# Exploring a minibinder against thioredoxin, substitution by substitution

The target is thioredoxin: MALEITDNTFKELVLDSDKPVLVDFWAVWCGPCRMVGPIVEELANDFEGKAVVGKVDVDNNQQVSVDYGIRNIPTLLIFKNGEVVDKVVGVAPKEVLAEKLSAHL

The starting design is a 72-residue minibinder: SRADNLRFLDIMNERLVEYQDKARKYGPEGGRRAKREILRKNEELFEEYKDRLNPAMIELYEMFMDEFRYNQ

Predicted complex (target, then binder):
């Protein structure tokens, strides 16, 4: 299952991770985010033990959202070794996101 | 082709960004007008690309249009 990531846990769960991390920035009011959510959950299951997959609610986690310049949602960031290595603004099919995450394993 | 599918996706996502930027700038009325125009443009884009899209991209398009029409 995808992790809930917050302003207070972002360093531990994302920046300090020894695995690649995919982060889905979303909000309740965002229609396209609702279709990406299930895809992100599937990726969390598929990549268990290989990568971390999590979600940040931008309405409740404004510091992380500002720090990474999240202006449009959904936005998916892939982190490796504490740095952003890939970015998707908008929606994507599962196989596109899986390919991007796999590229950083 | 893979290139056609990725180009189609890129255009749809650019238009989502355009909508969100306009809704922020112009408020609810401007947002609704931008949404109607972008929905129409996306329907035209789909008609242009549909024979070149794989089934997963077609499904994504259909879900996106349904969610976009009735949500933000």
């Amino acid at each position: 299952m995808a992790l809930e990531i917050t302003d207070n846990t972002f360093k531990e769960l994302v920046l300090d991770s020894d695995k690649p991390v995919l982060v889905d920035f979303w909000a309740v009011w965002c229609g396209p985010c609702r279709m990406v959510g299930p895809i992100v959950e599937e990726l969390a299951n598929d990549f268990e033990g290989k990568a971390v997959v999590g979600k940040v609610d931008v309405d409740n986690n404004q510091q992380v959202s500002v720090d990474y310049g999240i202006r449009n949602i959904p936005t998916l960031l892939i982190f490796k070794n504490g740095e952003v290595v890939d970015k998707v603004v908008g929606v994507a099919p599962k196989e596109v996101l899986a390919e991007k995450l796999s590229a950083h394993l | 082709s893979r290139a056609d599918n990725l180009r189609f996706l890129d255009i749809m996502n650019e238009r989502l960004v355009e909508y969100q930027d306009k809704a922020r700038k112009y408020g609810p009325e401007g947002g609704r007008r931008a949404k109607r125009e972008i929905l129409r443009k996306n329907e035209e884009l789909f008609e242009e690309y549909k024979d070149r899209l794989n089934p997963a991209m077609i499904e994504l398009y259909e879900m996106f249009m349904d969610e976009f029409r009735y949500n933000q």

The site on the target has a largely nonpolar patch formed by Pro32, Met35, Val91, Ala92 and Pro93. Beside it, the target loop from Arg71 to Ile73 offers hydrogen-bonding groups. The binder lays its first and third helices across this surface.

All structures and outcomes here are computed, so the effects on binding, however believable, remain unmeasured predictions. Each variant makes two substitutions in the incumbent, the best binder design so far, and is compared with it.

## 1. What happens with tyrosine in place of Ala56 and aspartate in place of Gln72?

The variant is a poorer predicted binder than the starting design. Gln72, the binder's last residue, rests against target Trp29 and shares a backbone hydrogen bond with target Gly31. Aspartate only grazes that tryptophan, and binder Asn71 loses its contact too. Position 56 just brushes target Glu95 either way. The loosened tail may contribute, but the two effects cannot be separated.

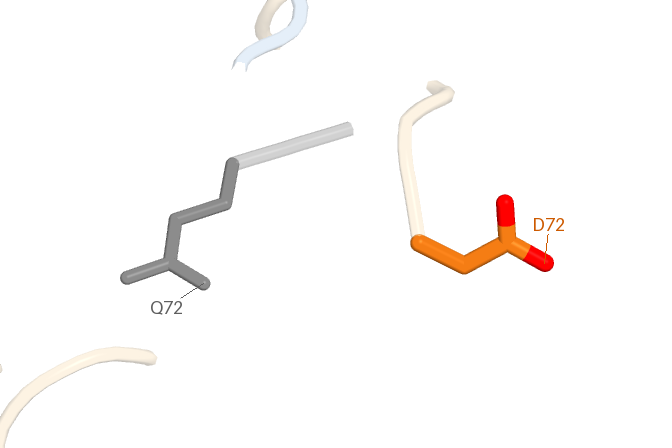
Aspartate in place of Gln72, with the old binder overlaid on the new pose; old side chains are gray, new ones orange and target residues blue, though none is near enough to appear here. These views use one predicted model apiece and draw its polar contacts as dashes; the discussion ignores those that don't recur across predictions.

## 2. How about asparagine in place of Gln20 and aspartate in place of Glu67?

This pair is predicted to bind far more weakly. Binder Gln20 hydrogen-bonds to target Asn72 and the backbone of target Ile73, and asparagine, one carbon shorter, scarcely reaches them. Binder Asp21 also loses its hydrogen bond, and the tail sheds contacts. Asp67 gains a salt bridge to target Arg34, evidently too little to compensate.

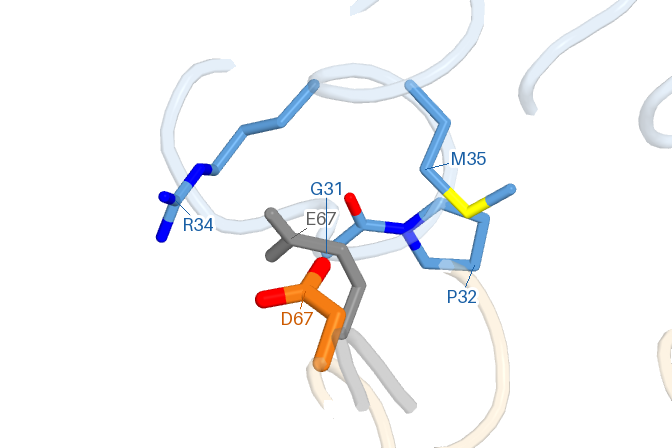
Aspartate in place of Glu67, beside target Gly31, Pro32, Arg34 and Met35.

## 3. What do histidine in place of Arg2 and phenylalanine in place of Met12 do?

Predicted binding is about the same. The salt bridge from binder Arg2 to target Glu99 becomes a hydrogen bond, while the larger Phe12 settles against target Val91. Binder Leu9 leaves that valine, binder Leu6 picks up target Val96, and the tail loosens. Gains and losses may roughly cancel.

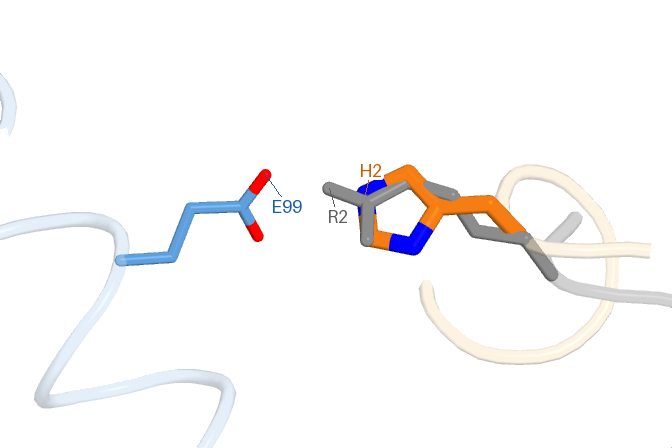
Histidine in place of Arg2, with target Glu99.

## 4. What follows from tyrosine in place of Met57 and methionine in place of Gln72?

The variant is predicted to bind about as tightly as the incumbent. Tyrosine takes over methionine's contact with target Pro93, and Met72 lies against target Trp29 as glutamine did. The tail's backbone hydrogen bond to target Gly31 is gone, which suggests it is dispensable.

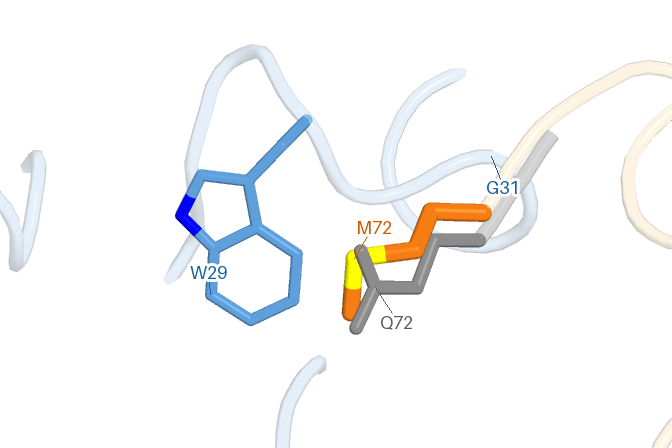
Methionine in place of Gln72, near target Trp29 and Gly31.

## 5. What about asparagine in place of Asp21 and glutamine in place of Phe64?

The result is a poorer predicted binder. Asn21 preserves the hydrogen bond to target Asn72. Binder Phe64, however, spans target Pro32, Met35 and Val91, and glutamine keeps only the methionine contact. The binder's tail also loses its hold. A polar amide is probably a poor substitute for a hydrophobic ring on this patch.

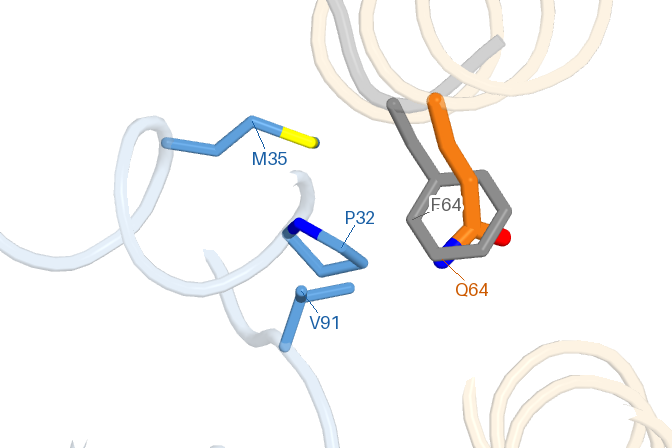
Glutamine in place of Phe64, with target Pro32, Met35 and Val91.

## 6. How do threonine in place of Val17 and asparagine in place of Ala56 fare?

They leave predicted binding essentially unchanged. Threonine has nearly the shape of valine and sits against target Asn72 just as valine does. Position 56 still only skims target Glu95, so neither substitution alters the contacts much.

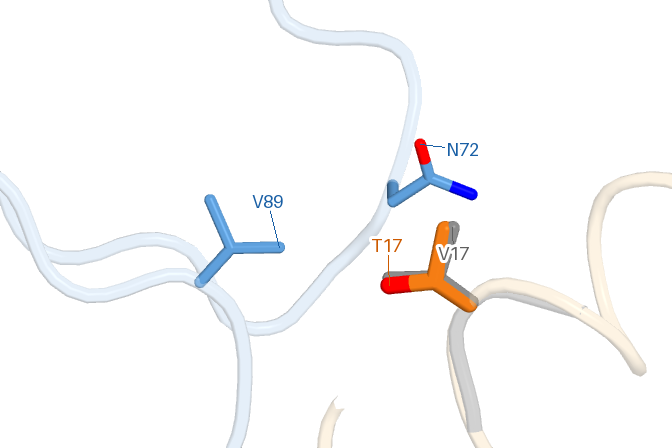
Threonine in place of Val17, alongside target Asn72 and Val89.

## 7. What comes of leucine in place of Gln20 and aspartate in place of Glu67?

This is a much poorer predicted binder. Leucine's side chain cannot form hydrogen bonds, and those to target Asn72 and Ile73 disappear, along with the one from binder Asp21 and some tail contacts. Asp67 stays against target Gly31, this time without a salt bridge. Losing Gln20 looks costly, although both variants that remove it also carry Asp67.

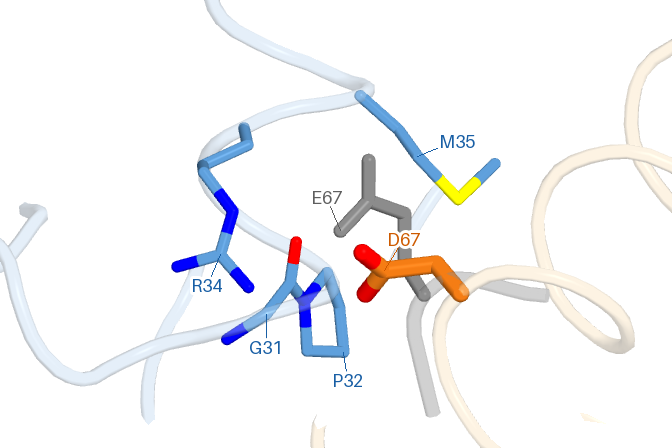
Aspartate in place of Glu67, shown with target Gly31, Pro32, Arg34 and Met35.

## 8. What if aspartate in place of Glu67 comes with methionine in place of Gln72?

Now the design is predicted to bind about as well as the incumbent. Asp67 keeps the contact with target Gly31 and pairs with target Arg34, while position 72 shifts from target Trp29 to Pro32. Since Asp67 is tolerated here, the large losses in variants 2 and 7 most likely trace to the removal of Gln20.

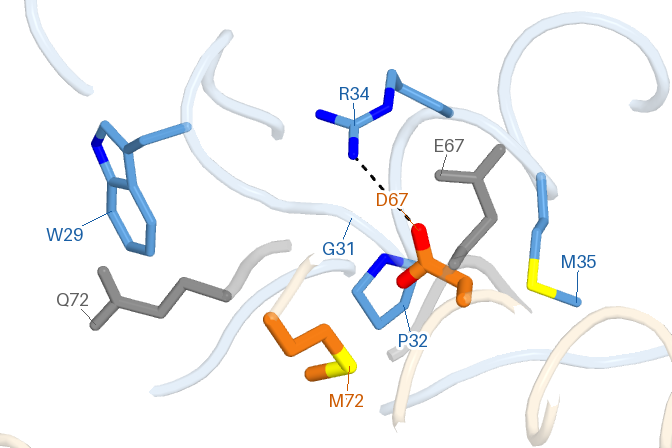
Aspartate in place of Glu67 and methionine in place of Gln72, with target Trp29, Gly31, Pro32, Arg34 and Met35.

## 9. What is the effect of arginine in place of Ala56 and tryptophan in place of Met57?

The variant is predicted to bind more weakly. Arg56 hardly engages target Glu95. Trp57 retains target Pro93 and adds Val96, but binder Leu60 loses its contact with target Ala92. The bulky ring may disturb its neighbor's fit, so an added contact need not be a net gain.

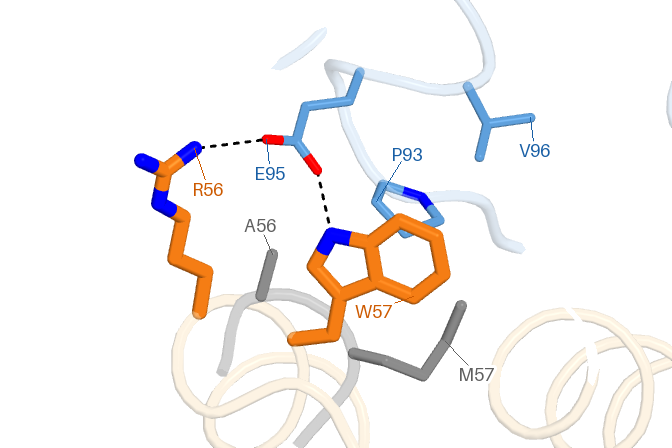
Tryptophan in place of Met57 and arginine in place of Ala56, near target Pro93, Glu95 and Val96.

## 10. Where do glutamate in place of Asn13 and tyrosine in place of Phe64 lead?

They give a far poorer predicted binder, with no reliable model of the complex. In the incumbent, Asn13 lies against target Val89 and Gly90 and hydrogen-bonds to the backbone of target Val91. Glutamate is longer and charged, and its side chain cannot donate a hydrogen bond. Tyrosine brings a hydroxyl to the nonpolar patch. Either could be responsible.

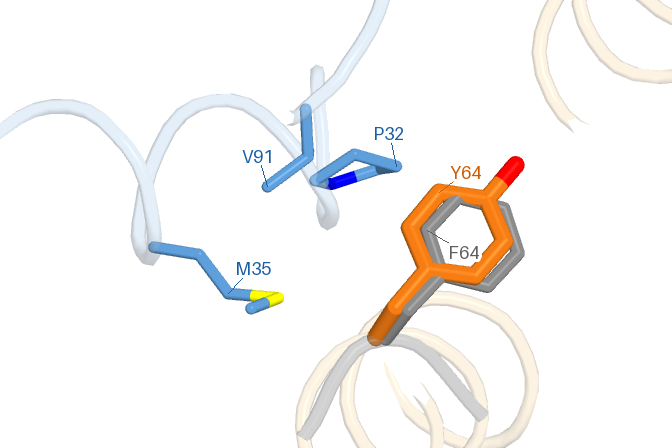
Tyrosine in place of Phe64, beside target Pro32, Met35 and Val91.

## 11. How does the design respond to glutamate in place of Leu60 and alanine in place of Gln72?

It is predicted to bind much more weakly, and its placement on the target becomes uncertain. Binder Leu60 normally nestles among target Met35, Val91, Ala92 and Pro93. Burying a carboxylate there would strip away its water without supplying a partner charge. That seems the likelier cause, as position 72 has already tolerated a change.

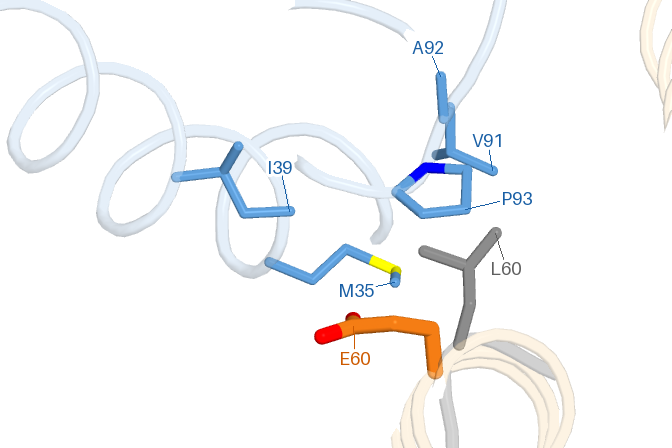
Glutamate in place of Leu60, overlaid on the earlier design's pose, with target Met35, Ile39, Val91, Ala92 and Pro93.

## 12. And lysine in place of Arg24 with arginine in place of Leu60?

Predicted binding is again far weaker, and there is no trustworthy pose to inspect. Binder Arg24 had donated a hydrogen bond to the backbone of target Arg71, which lysine may not reproduce. Still, variants with either charge at position 60 have now fared badly, suggesting that it needs a hydrophobic side chain.

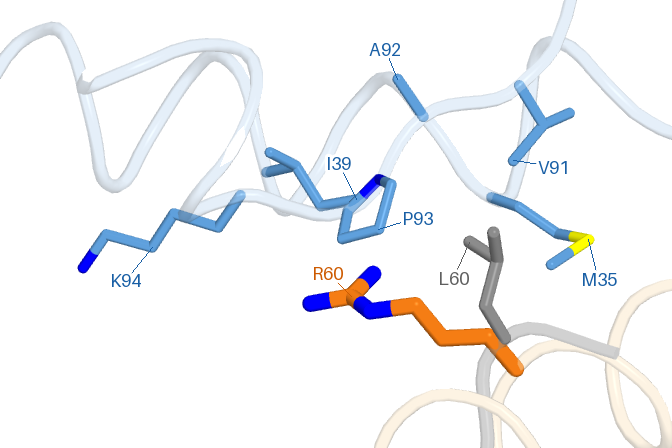
Arginine in place of Leu60, among target Met35, Ile39, Val91, Ala92, Pro93 and Lys94.

## 13. What happens with alanine in place of the binder's Gly31 and leucine in place of Phe64?

This variant is a better predicted binder and becomes the incumbent. Leu64 keeps target Pro32 and Met35 but gives up Val91, and a few contacts elsewhere lapse, so the contacts alone do not explain the gain. Leucine may fit the patch more comfortably. Ala31, in the second helix, has no lasting contact with the target but might steady the fold, since alanine favors helices more than glycine does. Both substitutions carry forward.

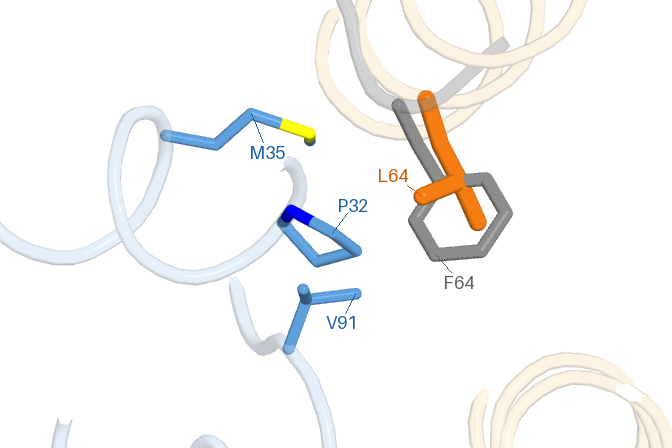
Leucine in place of Phe64, with target Pro32, Met35 and Val91.

## 14. What do arginine in place of Ala56 and methionine in place of Gln72 bring?

Predicted binding stays about level with the new incumbent. Arg56 only brushes target Lys94 and Glu95. Met72 reaches target Pro32, whereas the incumbent's Gln72 has no stable contact, yet no benefit shows. The tolerance of Arg56 hints that tryptophan was the trouble in variant 9, though the background differs.

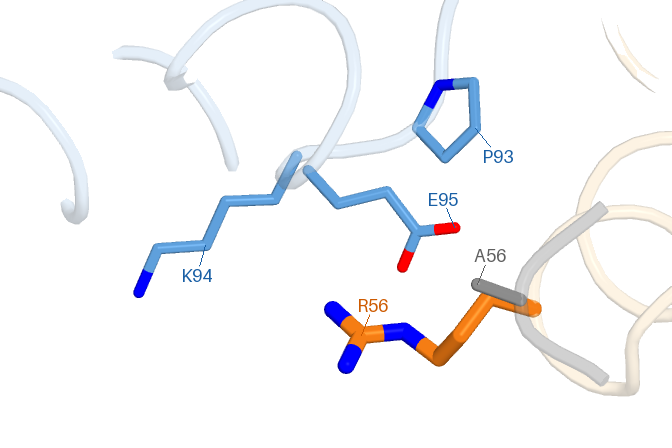
Arginine in place of Ala56, near target Pro93, Lys94 and Glu95.

## 15. How about histidine in place of both Arg15 and Glu62?

The design is predicted to bind more tightly, and it takes over as the incumbent with both histidines. Neither position makes a sustained contact with the target before or after, so the contacts offer no explanation. Replacing two charged side chains might affect the binder's own fold or electrostatics, but that is conjecture.

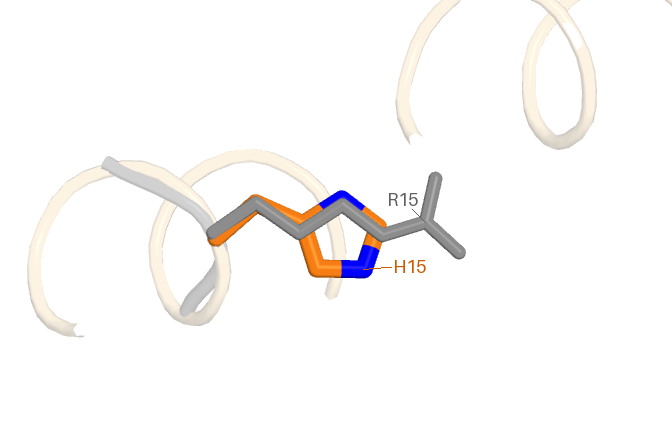
Histidine in place of Arg15, with no target residue near enough to show.

## 16. What follows from serine in place of Arg2 and tyrosine in place of Glu67?

There is little change in predicted binding. The incumbent's salt bridges to target Glu99 and Arg34 both vanish, and binder Leu60 slips off target Met35. Tyr67 keeps target Gly31 and adds Pro32. Either that packing compensates, or the salt bridges contribute little, as is common for ion pairs exposed to water.

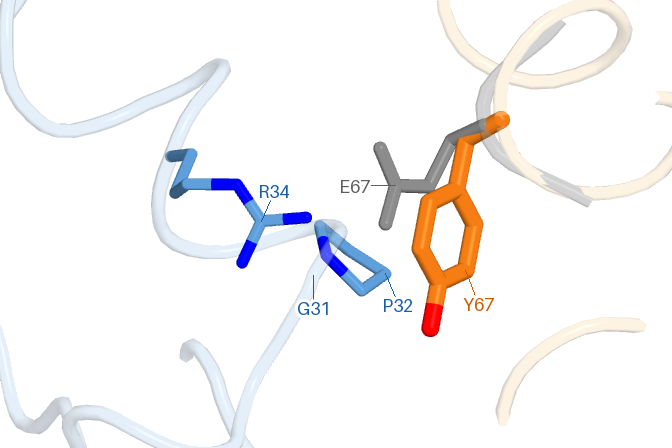
Tyrosine in place of Glu67, beside target Gly31, Pro32 and Arg34.

## 17. How do methionine in place of Gln20 and leucine in place of Asp21 compare?

Together they make a poorer predicted binder. Met20 rests against target Asn72 and Ile73 without glutamine's hydrogen bonds, and Leu21 gives up aspartate's bond as well. Binder Arg24 gains a hydrogen bond to target Asn72, but binder Asn13 and Val17 lose some packing. This loop appears to prefer polar partners.

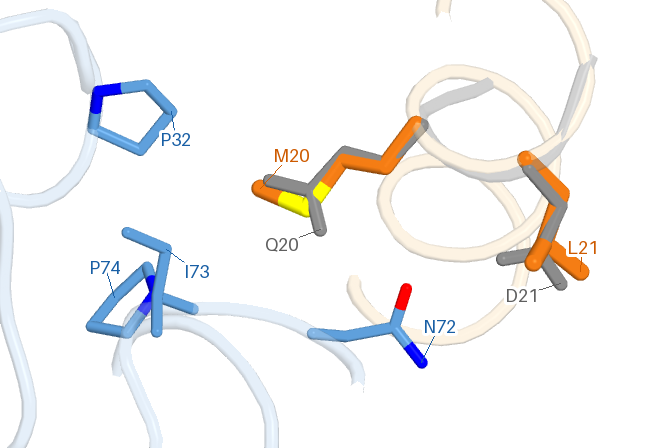
Methionine in place of Gln20 and leucine in place of Asp21, with target Pro32, Asn72, Ile73 and Pro74.

## 18. What comes of alanine in place of Leu9 and histidine in place of Asn71?

This variant is predicted to bind more weakly. Binder Leu9 covers target Ala92, Pro93 and Val96, and the much smaller alanine holds none of them. Position 71 merely grazes target Arg34 in both designs, so the lost hydrophobic packing is the more probable cause.

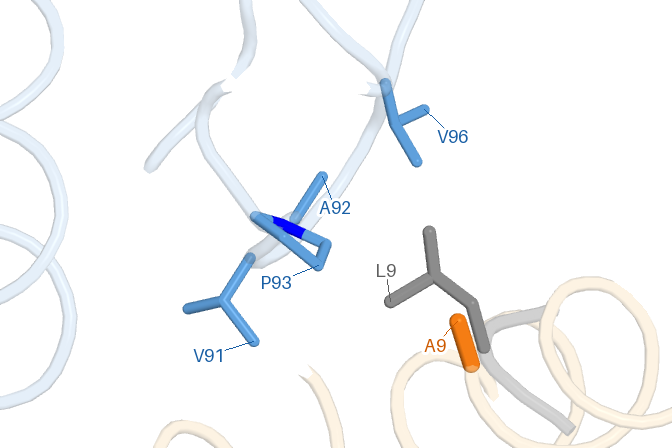
Alanine in place of Leu9, with target Val91, Ala92, Pro93 and Val96.

## 19. What about leucine in place of Met57 and aspartate in place of Leu64?

The outcome is a far poorer predicted binder that cannot be placed on the target with confidence. In the incumbent, Met57 touches target Pro93, and Leu64 sits on target Pro32 and Met35. Leucine is a mild replacement for methionine, so suspicion falls on the charge at position 64, in keeping with the setback seen with glutamine there.

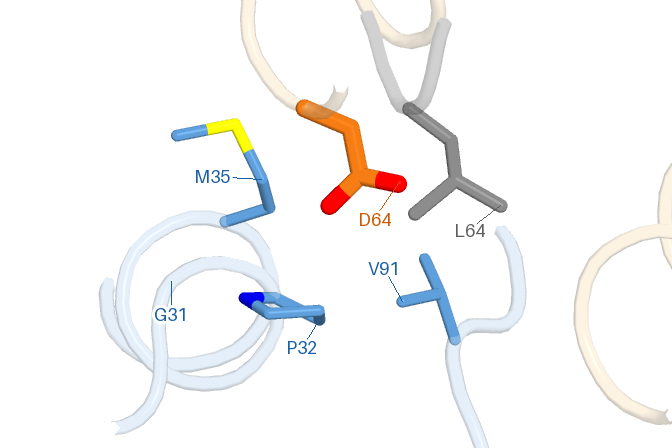
Aspartate in place of Leu64, near target Gly31, Pro32, Met35 and Val91.

## What thioredoxin wants from a binder

The best design is variant 15, a far better predicted binder than the start, with a confidently modelled interface. It carries alanine in place of Gly31, leucine in place of Phe64, and histidine in place of both Arg15 and Glu62.

Its sequence is: SRADNLRFLDIMNEHLVEYQDKARKYGPEGARRAKREILRKNEELFEEYKDRLNPAMIELYHMLMDEFRYNQ

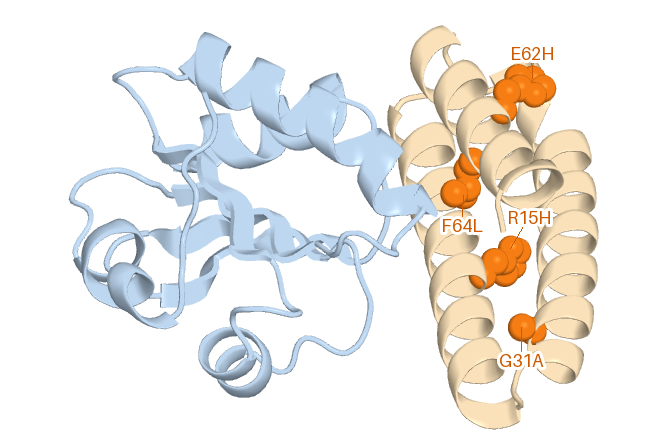
The final complex, with the target in pale blue, the binder in pale orange and the side chains that differ from the start as orange spheres.

Because substitutions came in pairs, lessons about single positions are inferences. The predictions favor hydrophobic side chains over the target's nonpolar patch: binder Leu60 at its center, Leu64 on target Pro32 and Met35, and Leu9 on target Ala92, Pro93 and Val96. They also favor polar groups of suitable length along the first helix. Binder Gln20 reaches target Asn72 and the Ile73 backbone, supported by binder Asp21 and Arg24, while binder Asn13 bonds to the backbone of target Val91.

Binder positions 2, 56, 67 and 72 look more forgiving, and neither adding nor removing salt bridges there shows a clear effect. Positions outside the interface deserve attention, since both improvements include substitutions there.

The predictions argue against a charge at binder position 60 or 64, and probably against a polar group at 64 or glutamate at 13. They also disfavor trimming Leu9, crowding position 57 with tryptophan, and exchanging Gln20 for a shorter or nonpolar side chain.